Mutations in a helical minibinder against an SRPBCC domain protein

The starting design was a 70-residue helical minibinder, modelled with its first two helices against a ligand-binding SRPBCC domain-containing protein from Cytophagales.

Target: MHLVIRTSVSQPRDRVWAGFDKKLFLALNPPFPPVKLLRFDGCRAGDEVHLELNFLLFRQVWESVITEQQTTPEEIWFVDEGRKLPFFLRYWRHRHRLLRRGNHTDIVDDITFRSPFFLFDYLLYPVLYLQFLYRKPIYRRTFRTADYADLDD

Starting design: QTEEEMFERLKEGMRRIYKEFDENPERKGDKVYVREFARIVLAGAKVNMGISEEVFERLLSILDEVEKEN

Predicted starting complex, target first:
Amino acid sequence: MHLVIRTSVSQPRDRVWAGFDKKLFLALNPPFPPVKLLRFDGCRAGDEVHLELNFLLFRQVWESVITEQQTTPEEIWFVDEGRKLPFFLRYWRHRHRLLRRGNHTDIVDDITFRSPFFLFDYLLYPVLYLQFLYRKPIYRRTFRTADYADLDD
Amino acid sequence: QTEEEMFERLKEGMRRIYKEFDENPERKGDKVYVREFARIVLAGAKVNMGISEEVFERLLSILDEVEKEN
């Protein structure tokens, strides 16, 4: 299954990129399951992120690695890929794109995933879609116009 | 862990999550996400922990009870 969510924010791309840090990552955590951060290296190629997911009745570890990171005049992007995934996933690839739009930025969450079997993908897709829609107001609050000094340039 | 411990852990955990929504009304839309994902998690628990159909139905009932409290 493939899922793409675009969020426009009112800060320039390089300022938004500087804000892609541990604080933002923690703010983006879903309301369920509760998440404990075990490891966070950053968003550079070779960096790893490890999470403990508390499913209330049992716990699982999600391990991701940043496999790619590139910076061009028009965009910055990086890819996280699942190495160890929770029971509902067999494959996870998340391309994060920060597209320059003048003094604005488009944040694109571009996800490819697969569950243990085909029918379950259809049940999982709307849940993940809601999860990534949930990120949109967080991005907008984090990268508000009011917190940006060079908007007039 | 016993069945009673599982029931109580689910109940307490879900109550705490829904209490967070009461304290942060701007996140009200997240209740649909939590409800649907919690059902997926219970289905996974049935497979991964070997939970009987009877216990699974009881856990779903608990999930519904806590949702109605909020």

Every structure, and every verdict on whether binding rose, fell or held, came from computation rather than measurement.

The binder covered a largely hydrophobic site formed by target loops around Phe32, Leu56 and Phe88 and a helical stretch from Phe120 to Tyr134. Its first helix laid Met6, Arg9 and Met14 against target Leu56 and Leu57, with Ile17 and Phe21 reaching target Phe32 and Pro31. Its second helix ran from target Pro31 and Tyr134 across to Phe58. Along it, binder Tyr33 and Phe37 each bridged the target's Phe32 loop and helical stretch.

The first mutant combined Asp30Trp and Val34Leu in the binder's second helix. Asp30 had rested against target Pro31 and Tyr134, and Val34 against target Pro31 and Phe32. The pair was expected to hurt, and the starting design remained the parent, the best design so far. No reliable binding pose emerged, so there were no new contacts to explain the result.

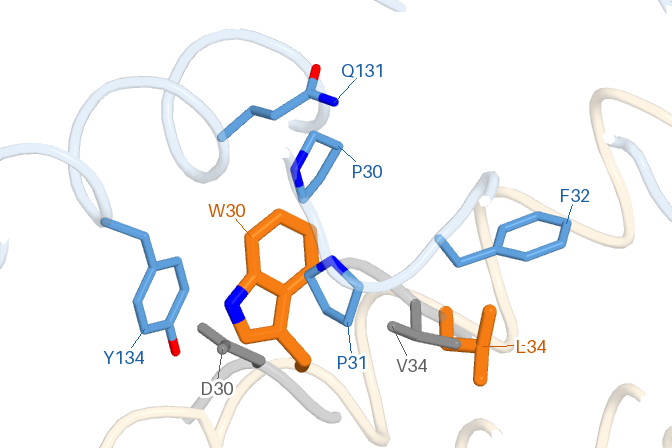
Asp30Trp and Val34Leu, with old side chains in gray, new ones in orange, and target residues including Pro31, Phe32 and Tyr134 in blue. The close-ups each come from a single predicted structure, whose polar contacts are dashed; the description keeps to bonds found in a majority of the models.

Farther along that helix came Ile40Phe and Val41Met. Ile40 had touched target Phe120, while Val41 sat among target Phe32, Phe55 and Phe58. These mutations were also expected to hurt. The mutant could not be placed with confidence, which left crowding by the two larger side chains as only a guess.

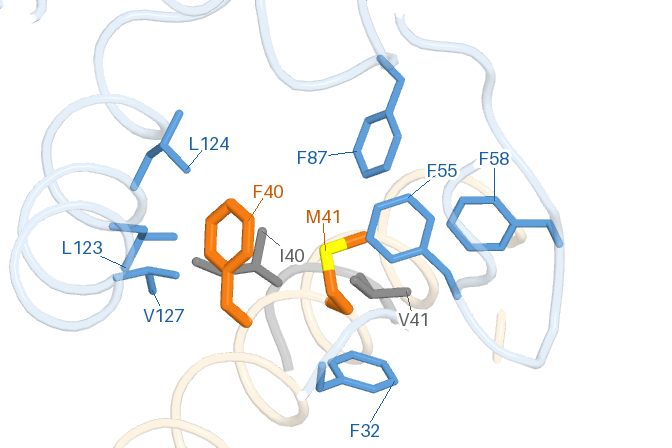
Ile40Phe and Val41Met near target Phe32, Phe55, Phe58 and Phe87.

Ile40Asp and Met49Glu replaced binder side chains that had lain against target Phe120 and Leu57, respectively. The prediction was that this would hurt, and the parent stayed. There was no dependable pose to inspect, although burying carboxylates against nonpolar residues generally costs hydration and returns little.

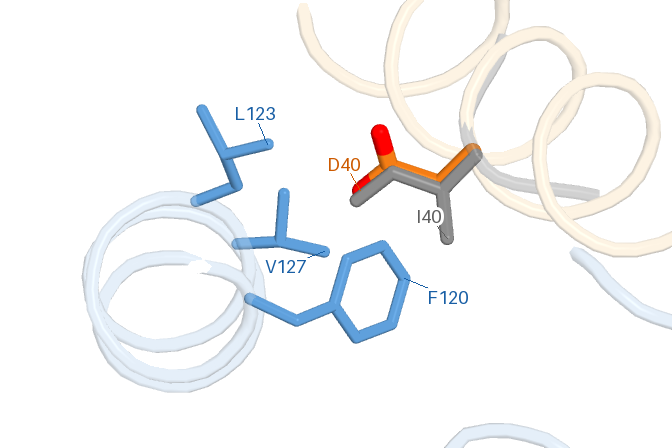
Ile40Asp beside target Phe120, Leu123 and Val127.

Glu36Leu was paired with Val41Ser. Binder Glu36 had only grazed target Val127, whereas Val41 met target Phe32, Phe55 and Phe58. Together they were expected to help greatly, and this mutant became the parent. Leu36 just brushed target Leu130, and Ser41 kept target Phe32 and Phe55. Elsewhere, binder Leu10 gained target Leu56, binder Phe37 gained target Leu130, and binder Asn48 gained target Phe87. Binder Tyr33 lost target Val127, Leu130 and its hydrogen bond to the Phe32 backbone. Removing a charge beside a nonpolar surface may have been useful, or the smaller serine may have let the helix settle, but neither mutation was tried alone.

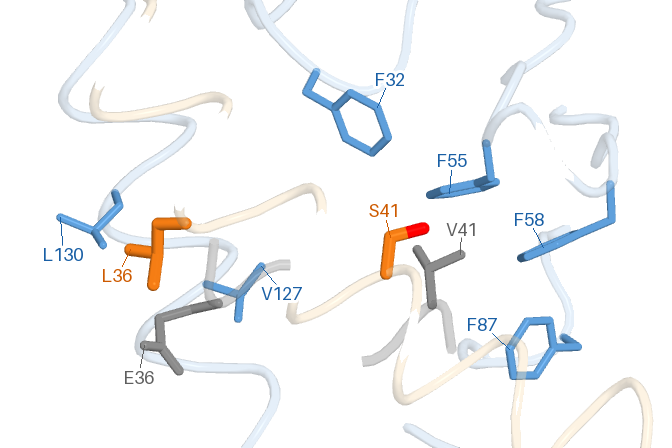
Glu36Leu and Val41Ser with target Phe32, Phe55, Phe58, Val127 and Leu130.

Asp30Trp and Val34Leu were then made in the new parent. Here binder Asp30 touched target Pro31 and hydrogen-bonded to Tyr134, while binder Val34 still lay on target Pro31 and Phe32. The combination was expected to hurt badly. Again no trustworthy pose resulted, suggesting that at least one of the larger side chains fitted poorly beside this loop.

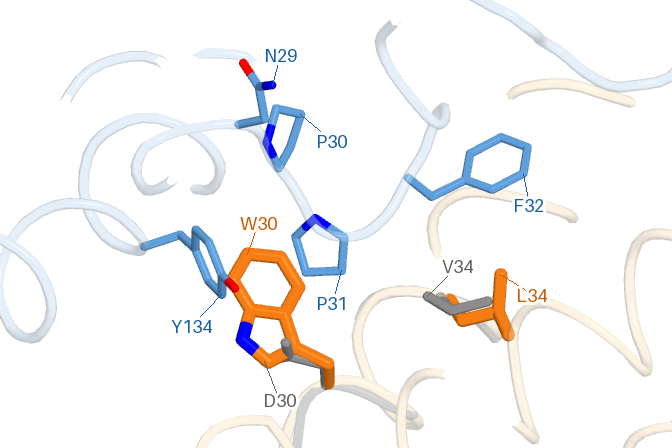
Asp30Trp and Val34Leu beside target Pro30, Pro31, Phe32 and Tyr134.

Arg9His and Asp30Leu altered both contacting helices. Binder Arg9 had leaned on target Leu56, and binder Asp30 on target Pro31 and Tyr134. This pair was expected to hurt a great deal. The binder shifted, bringing His9 onto target Tyr125 and leaving Leu30 without a lasting partner. Binder Met6, Phe37 and Ala38 lost target Leu57, Leu130 and Phe32, respectively. Arginine's long aliphatic stem may have helped locate the first helix, though the lost Asp30 hydrogen bond could also have mattered.

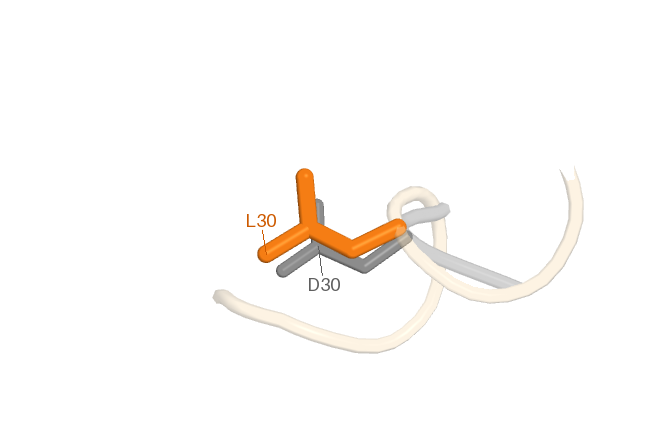
Asp30Leu on the binder, with no target residue near enough to draw.

Leu10Val and Glu26Asp each shortened a binder side chain. Leu10 had contacted target Leu56, and Glu26 had scarcely reached target Arg141. They were expected neither to help nor to hurt, and were not kept. Val10 touched target Leu57 instead, and Asp26 had no consistent contact. Binder Ser41 gained a hydrogen bond to the target Phe55 backbone, and binder Ala45 reached target Leu57. Both mutations preserved side-chain character, which probably made them easy to accommodate.

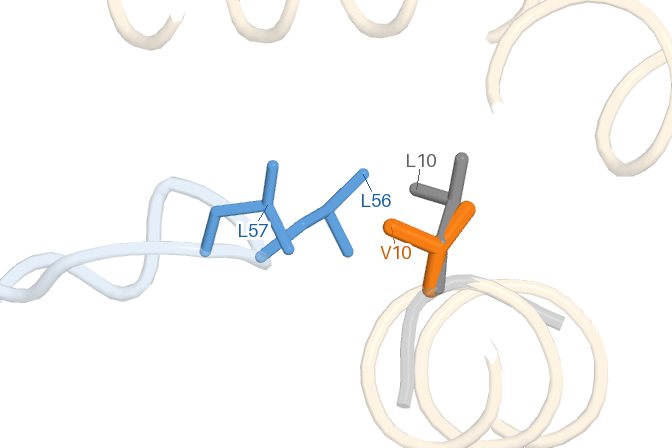
Leu10Val next to target Leu56 and Leu57.

Leu42Gln and Met49Ile came next. Both original binder residues had touched target Leu57, and Met49 also met target Phe58. The mutations were expected to hurt severely. The pose moved, with Gln42 making no stable contact and Ile49 lying on target Phe87. Binder Tyr33 gained target Leu130 and binder Asn48 gained target Phe120, but binder Ser41 and Ala45 lost target Phe32 and Phe58, respectively. A polar glutamine and a shorter, branched isoleucine were plausibly a poor match for the target's Leu57 loop.

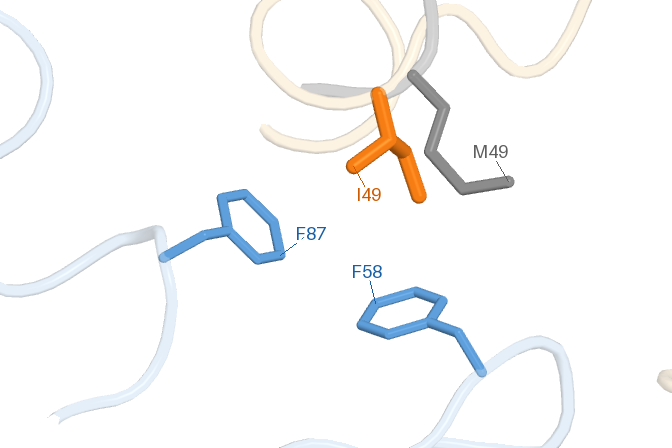
Met49Ile with target Phe58 and Phe87.

Arg27Glu and Asp30Ala changed the early part of the binder's second helix. Arg27 had skimmed target Pro31 and Tyr134, the same residues that Asp30 engaged more closely. The expectation was that they would hurt considerably. No convincing pose was found, so the charge reversal could not be weighed against the loss of aspartate's packing and hydrogen bond.

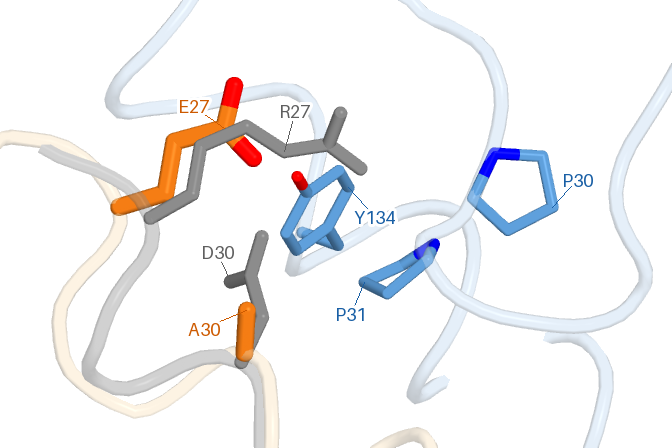
Arg27Glu and Asp30Ala near target Pro30, Pro31 and Tyr134.

Gln1Met was combined with Asp30Trp. In the parent, binder Gln1 had no regular partner, while Asp30 met target Pro31 and Tyr134. These mutations were expected to help, and both were carried forward. Met1 reached target Leu57, and Trp30 spread over target Leu130, Leu133 and Tyr134. Binder Arg27 took over the hydrogen bond to target Tyr134, and binder Tyr33 recovered its bond to the target Phe32 backbone, although binder Leu10, Phe37 and Ala38 gave up some packing. Added nonpolar burial was a likely benefit. Because tryptophan was tolerated here, suspicion for the earlier Asp30Trp results fell on Val34Leu, without proof.

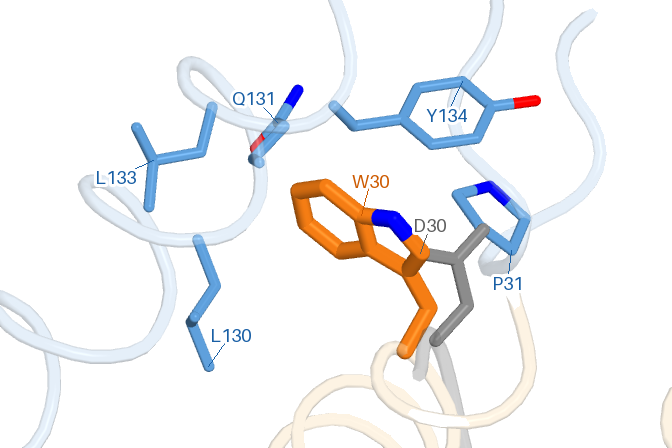
Asp30Trp with target Pro31, Leu130, Leu133 and Tyr134.

Trp30Ile and Ser41Met followed. Binder Trp30 had covered target Leu130, Leu133 and Tyr134, and binder Ser41 had touched target Phe32 and Phe55. The exchange was expected to hurt substantially. Ile30 met target Pro31 and Tyr134, and Met41 added target Phe58. Despite some other gains, binder Ile17 lost target Pro34 and binder Tyr33 lost target Pro31. Bulk at position 41 may have disturbed the seating of the helices even as it touched more of the target.

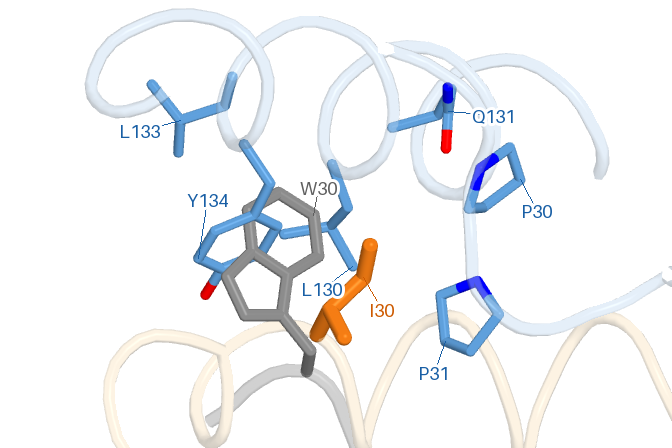
Trp30Ile beside target Pro31, Leu130, Leu133 and Tyr134.

Met6Arg and Trp30Ala replaced one binder residue lying on target Leu57 and another lying on target Leu130, Leu133 and Tyr134. They were expected to hurt sharply. The pose was too uncertain to interpret, but giving up hydrophobic side chains at two separate parts of the site was a reasonable explanation.

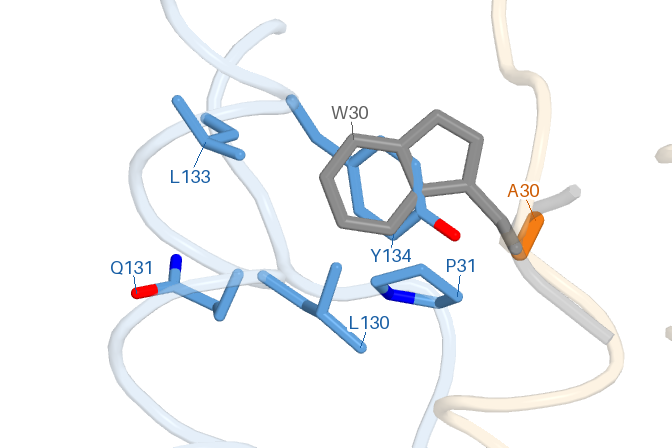
Trp30Ala near target Pro31, Leu130, Leu133 and Tyr134.

Met14Val and Asn48Tyr changed binder residues that had rested on target Leu56 and Phe58, respectively. This pair, too, was expected to hurt by a wide margin. Val14 hardly reached target Leu56, while Tyr48 stayed on target Phe58. Binder Trp30 gained target Pro31, and binder Met1 lost target Leu57. Valine probably lacked methionine's reach, and the tyrosine ring found no additional partner to compensate.

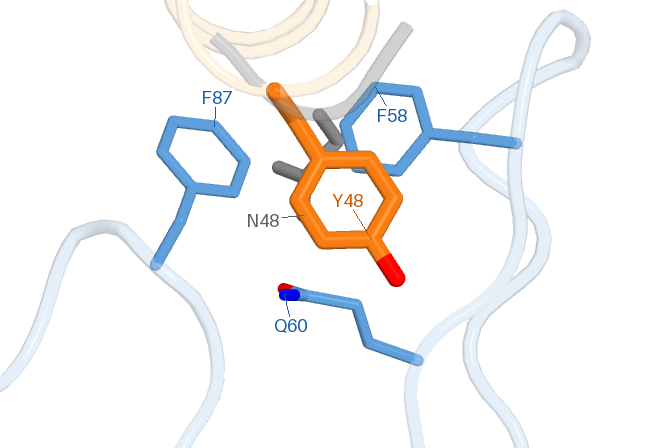
Asn48Tyr with target Phe58, Gln60 and Phe87.

Trp30Val and Ser41Ile revisited the binder tryptophan on target Leu130, Leu133 and Tyr134, and the serine on target Phe32 and Phe55. The two were expected to hurt greatly. Val30 touched target Pro31 and Tyr134, while Ile41 met target Phe55, Phe58, Phe87 and Phe88 but not Phe32. Binder Ile17 and Phe37 gained contacts, yet binder Tyr33, Ile40 and Met49 lost target Pro31, Phe87 and Leu57, respectively. As with methionine, a larger residue at 41 may have packed at its neighbours' expense, though a beta-branched residue at 30 could have shared the blame.

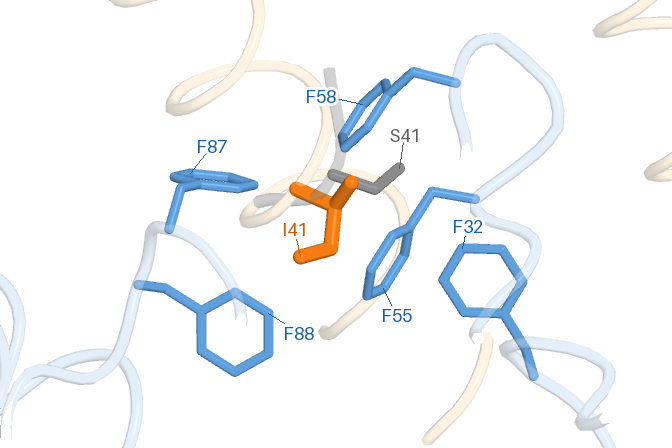
Ser41Ile among target Phe32, Phe55, Phe58, Phe87 and Phe88.

Tyr33Arg came with Ala38Gln. Binder Tyr33 had contacted target Pro30, Pro31, Phe32, Val127, Leu130 and Gln131 and hydrogen-bonded to the Phe32 backbone, while binder Ala38 lightly touched target Phe32. Replacing them was expected to hurt heavily. No credible pose was obtained. Arginine presumably could not reproduce the ring's fit between loop and helix, although glutamine may also have interfered.

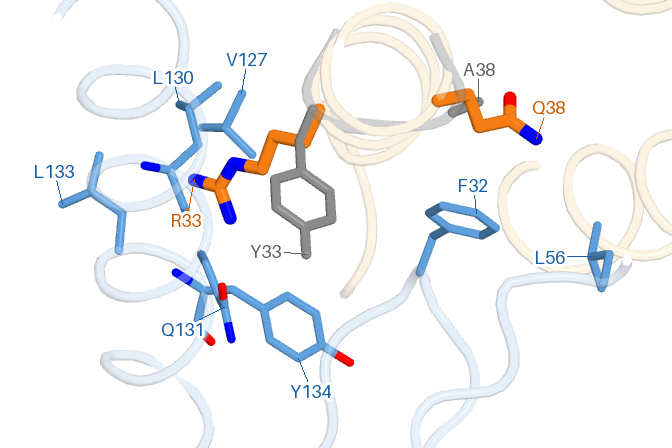
Tyr33Arg and Ala38Gln near target Phe32, Leu56, Val127, Leu130 and Gln131.

Trp30Leu was made together with Ala43Val. Binder Trp30 had lain across target Leu130, Leu133 and Tyr134, whereas binder Ala43 had no persistent target contact. The mutations were expected to help, and both were kept. Leu30 settled against target Pro31 and Tyr134, Val43 still had no steady partner, and binder Phe37 gained target Phe55. Isoleucine and valine at 30 had reached the same target residues, so contacts alone did not explain the difference. Leucine suits a helix better, but its earlier showing alongside Arg9His suggested that any benefit depended on the rest of the binder.

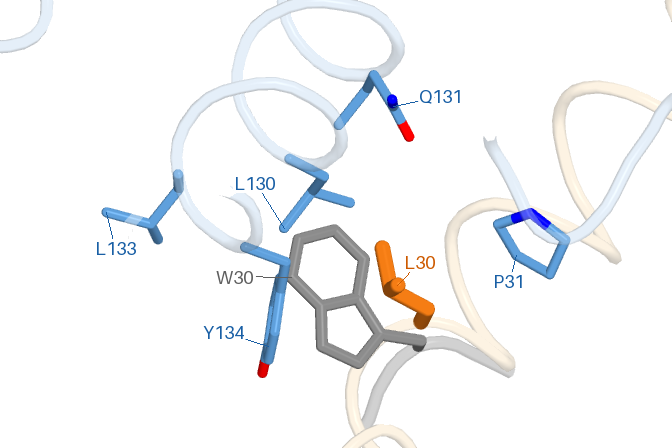
Trp30Leu with target Pro31, Leu130, Leu133 and Tyr134.

That mutant was the best overall, with predicted binding far better than the start's. It differed from the start by Gln1Met, Asp30Leu, Glu36Leu, Val41Ser and Ala43Val, and its interface was modelled with confidence.

Final design: MTEEEMFERLKEGMRRIYKEFDENPERKGLKVYVRLFARISLVGAKVNMGISEEVFERLLSILDEVEKEN

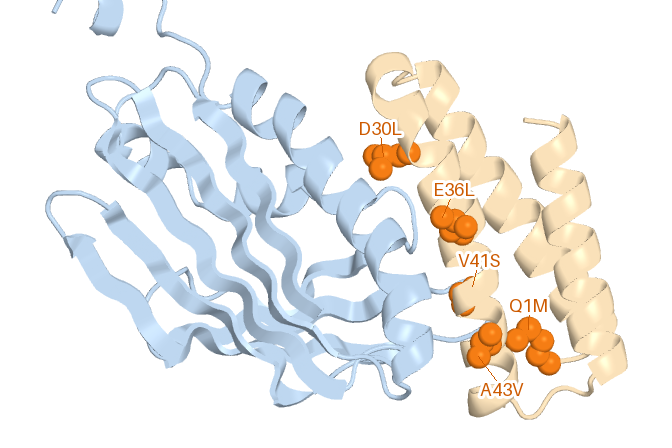
The whole final complex, with the target pale blue, the binder pale orange and side chains that differ from the start as orange spheres.

Taken together, the predictions favored a broad hydrophobic face centred on two binder aromatics. Tyr33 bridged the target's proline-rich loop and helix while hydrogen-bonding to the Phe32 backbone, and Phe37 lay among target Phe32, Pro33, Phe55, Phe88 and Val127. Around them, the favored binder had leucine at 30 against target Pro31 and Tyr134, with tryptophan a workable alternative, compact valine at 34, nonpolar Leu36 and Ile40 along the target helix, and a small serine at 41. Long binder side chains, namely Met6, Arg9, Met14 and Met49, covered target Leu56, Leu57 and Phe58.

The predictions disfavored mutants that brought charge to binder positions 6, 33, 40 or 49, enlarged 34 or 41, shortened 9 or 14, made 42 polar, or put alanine or a beta-branched residue at 30. Every mutation was made with a partner, so each of these preferences remained an inference from pairs.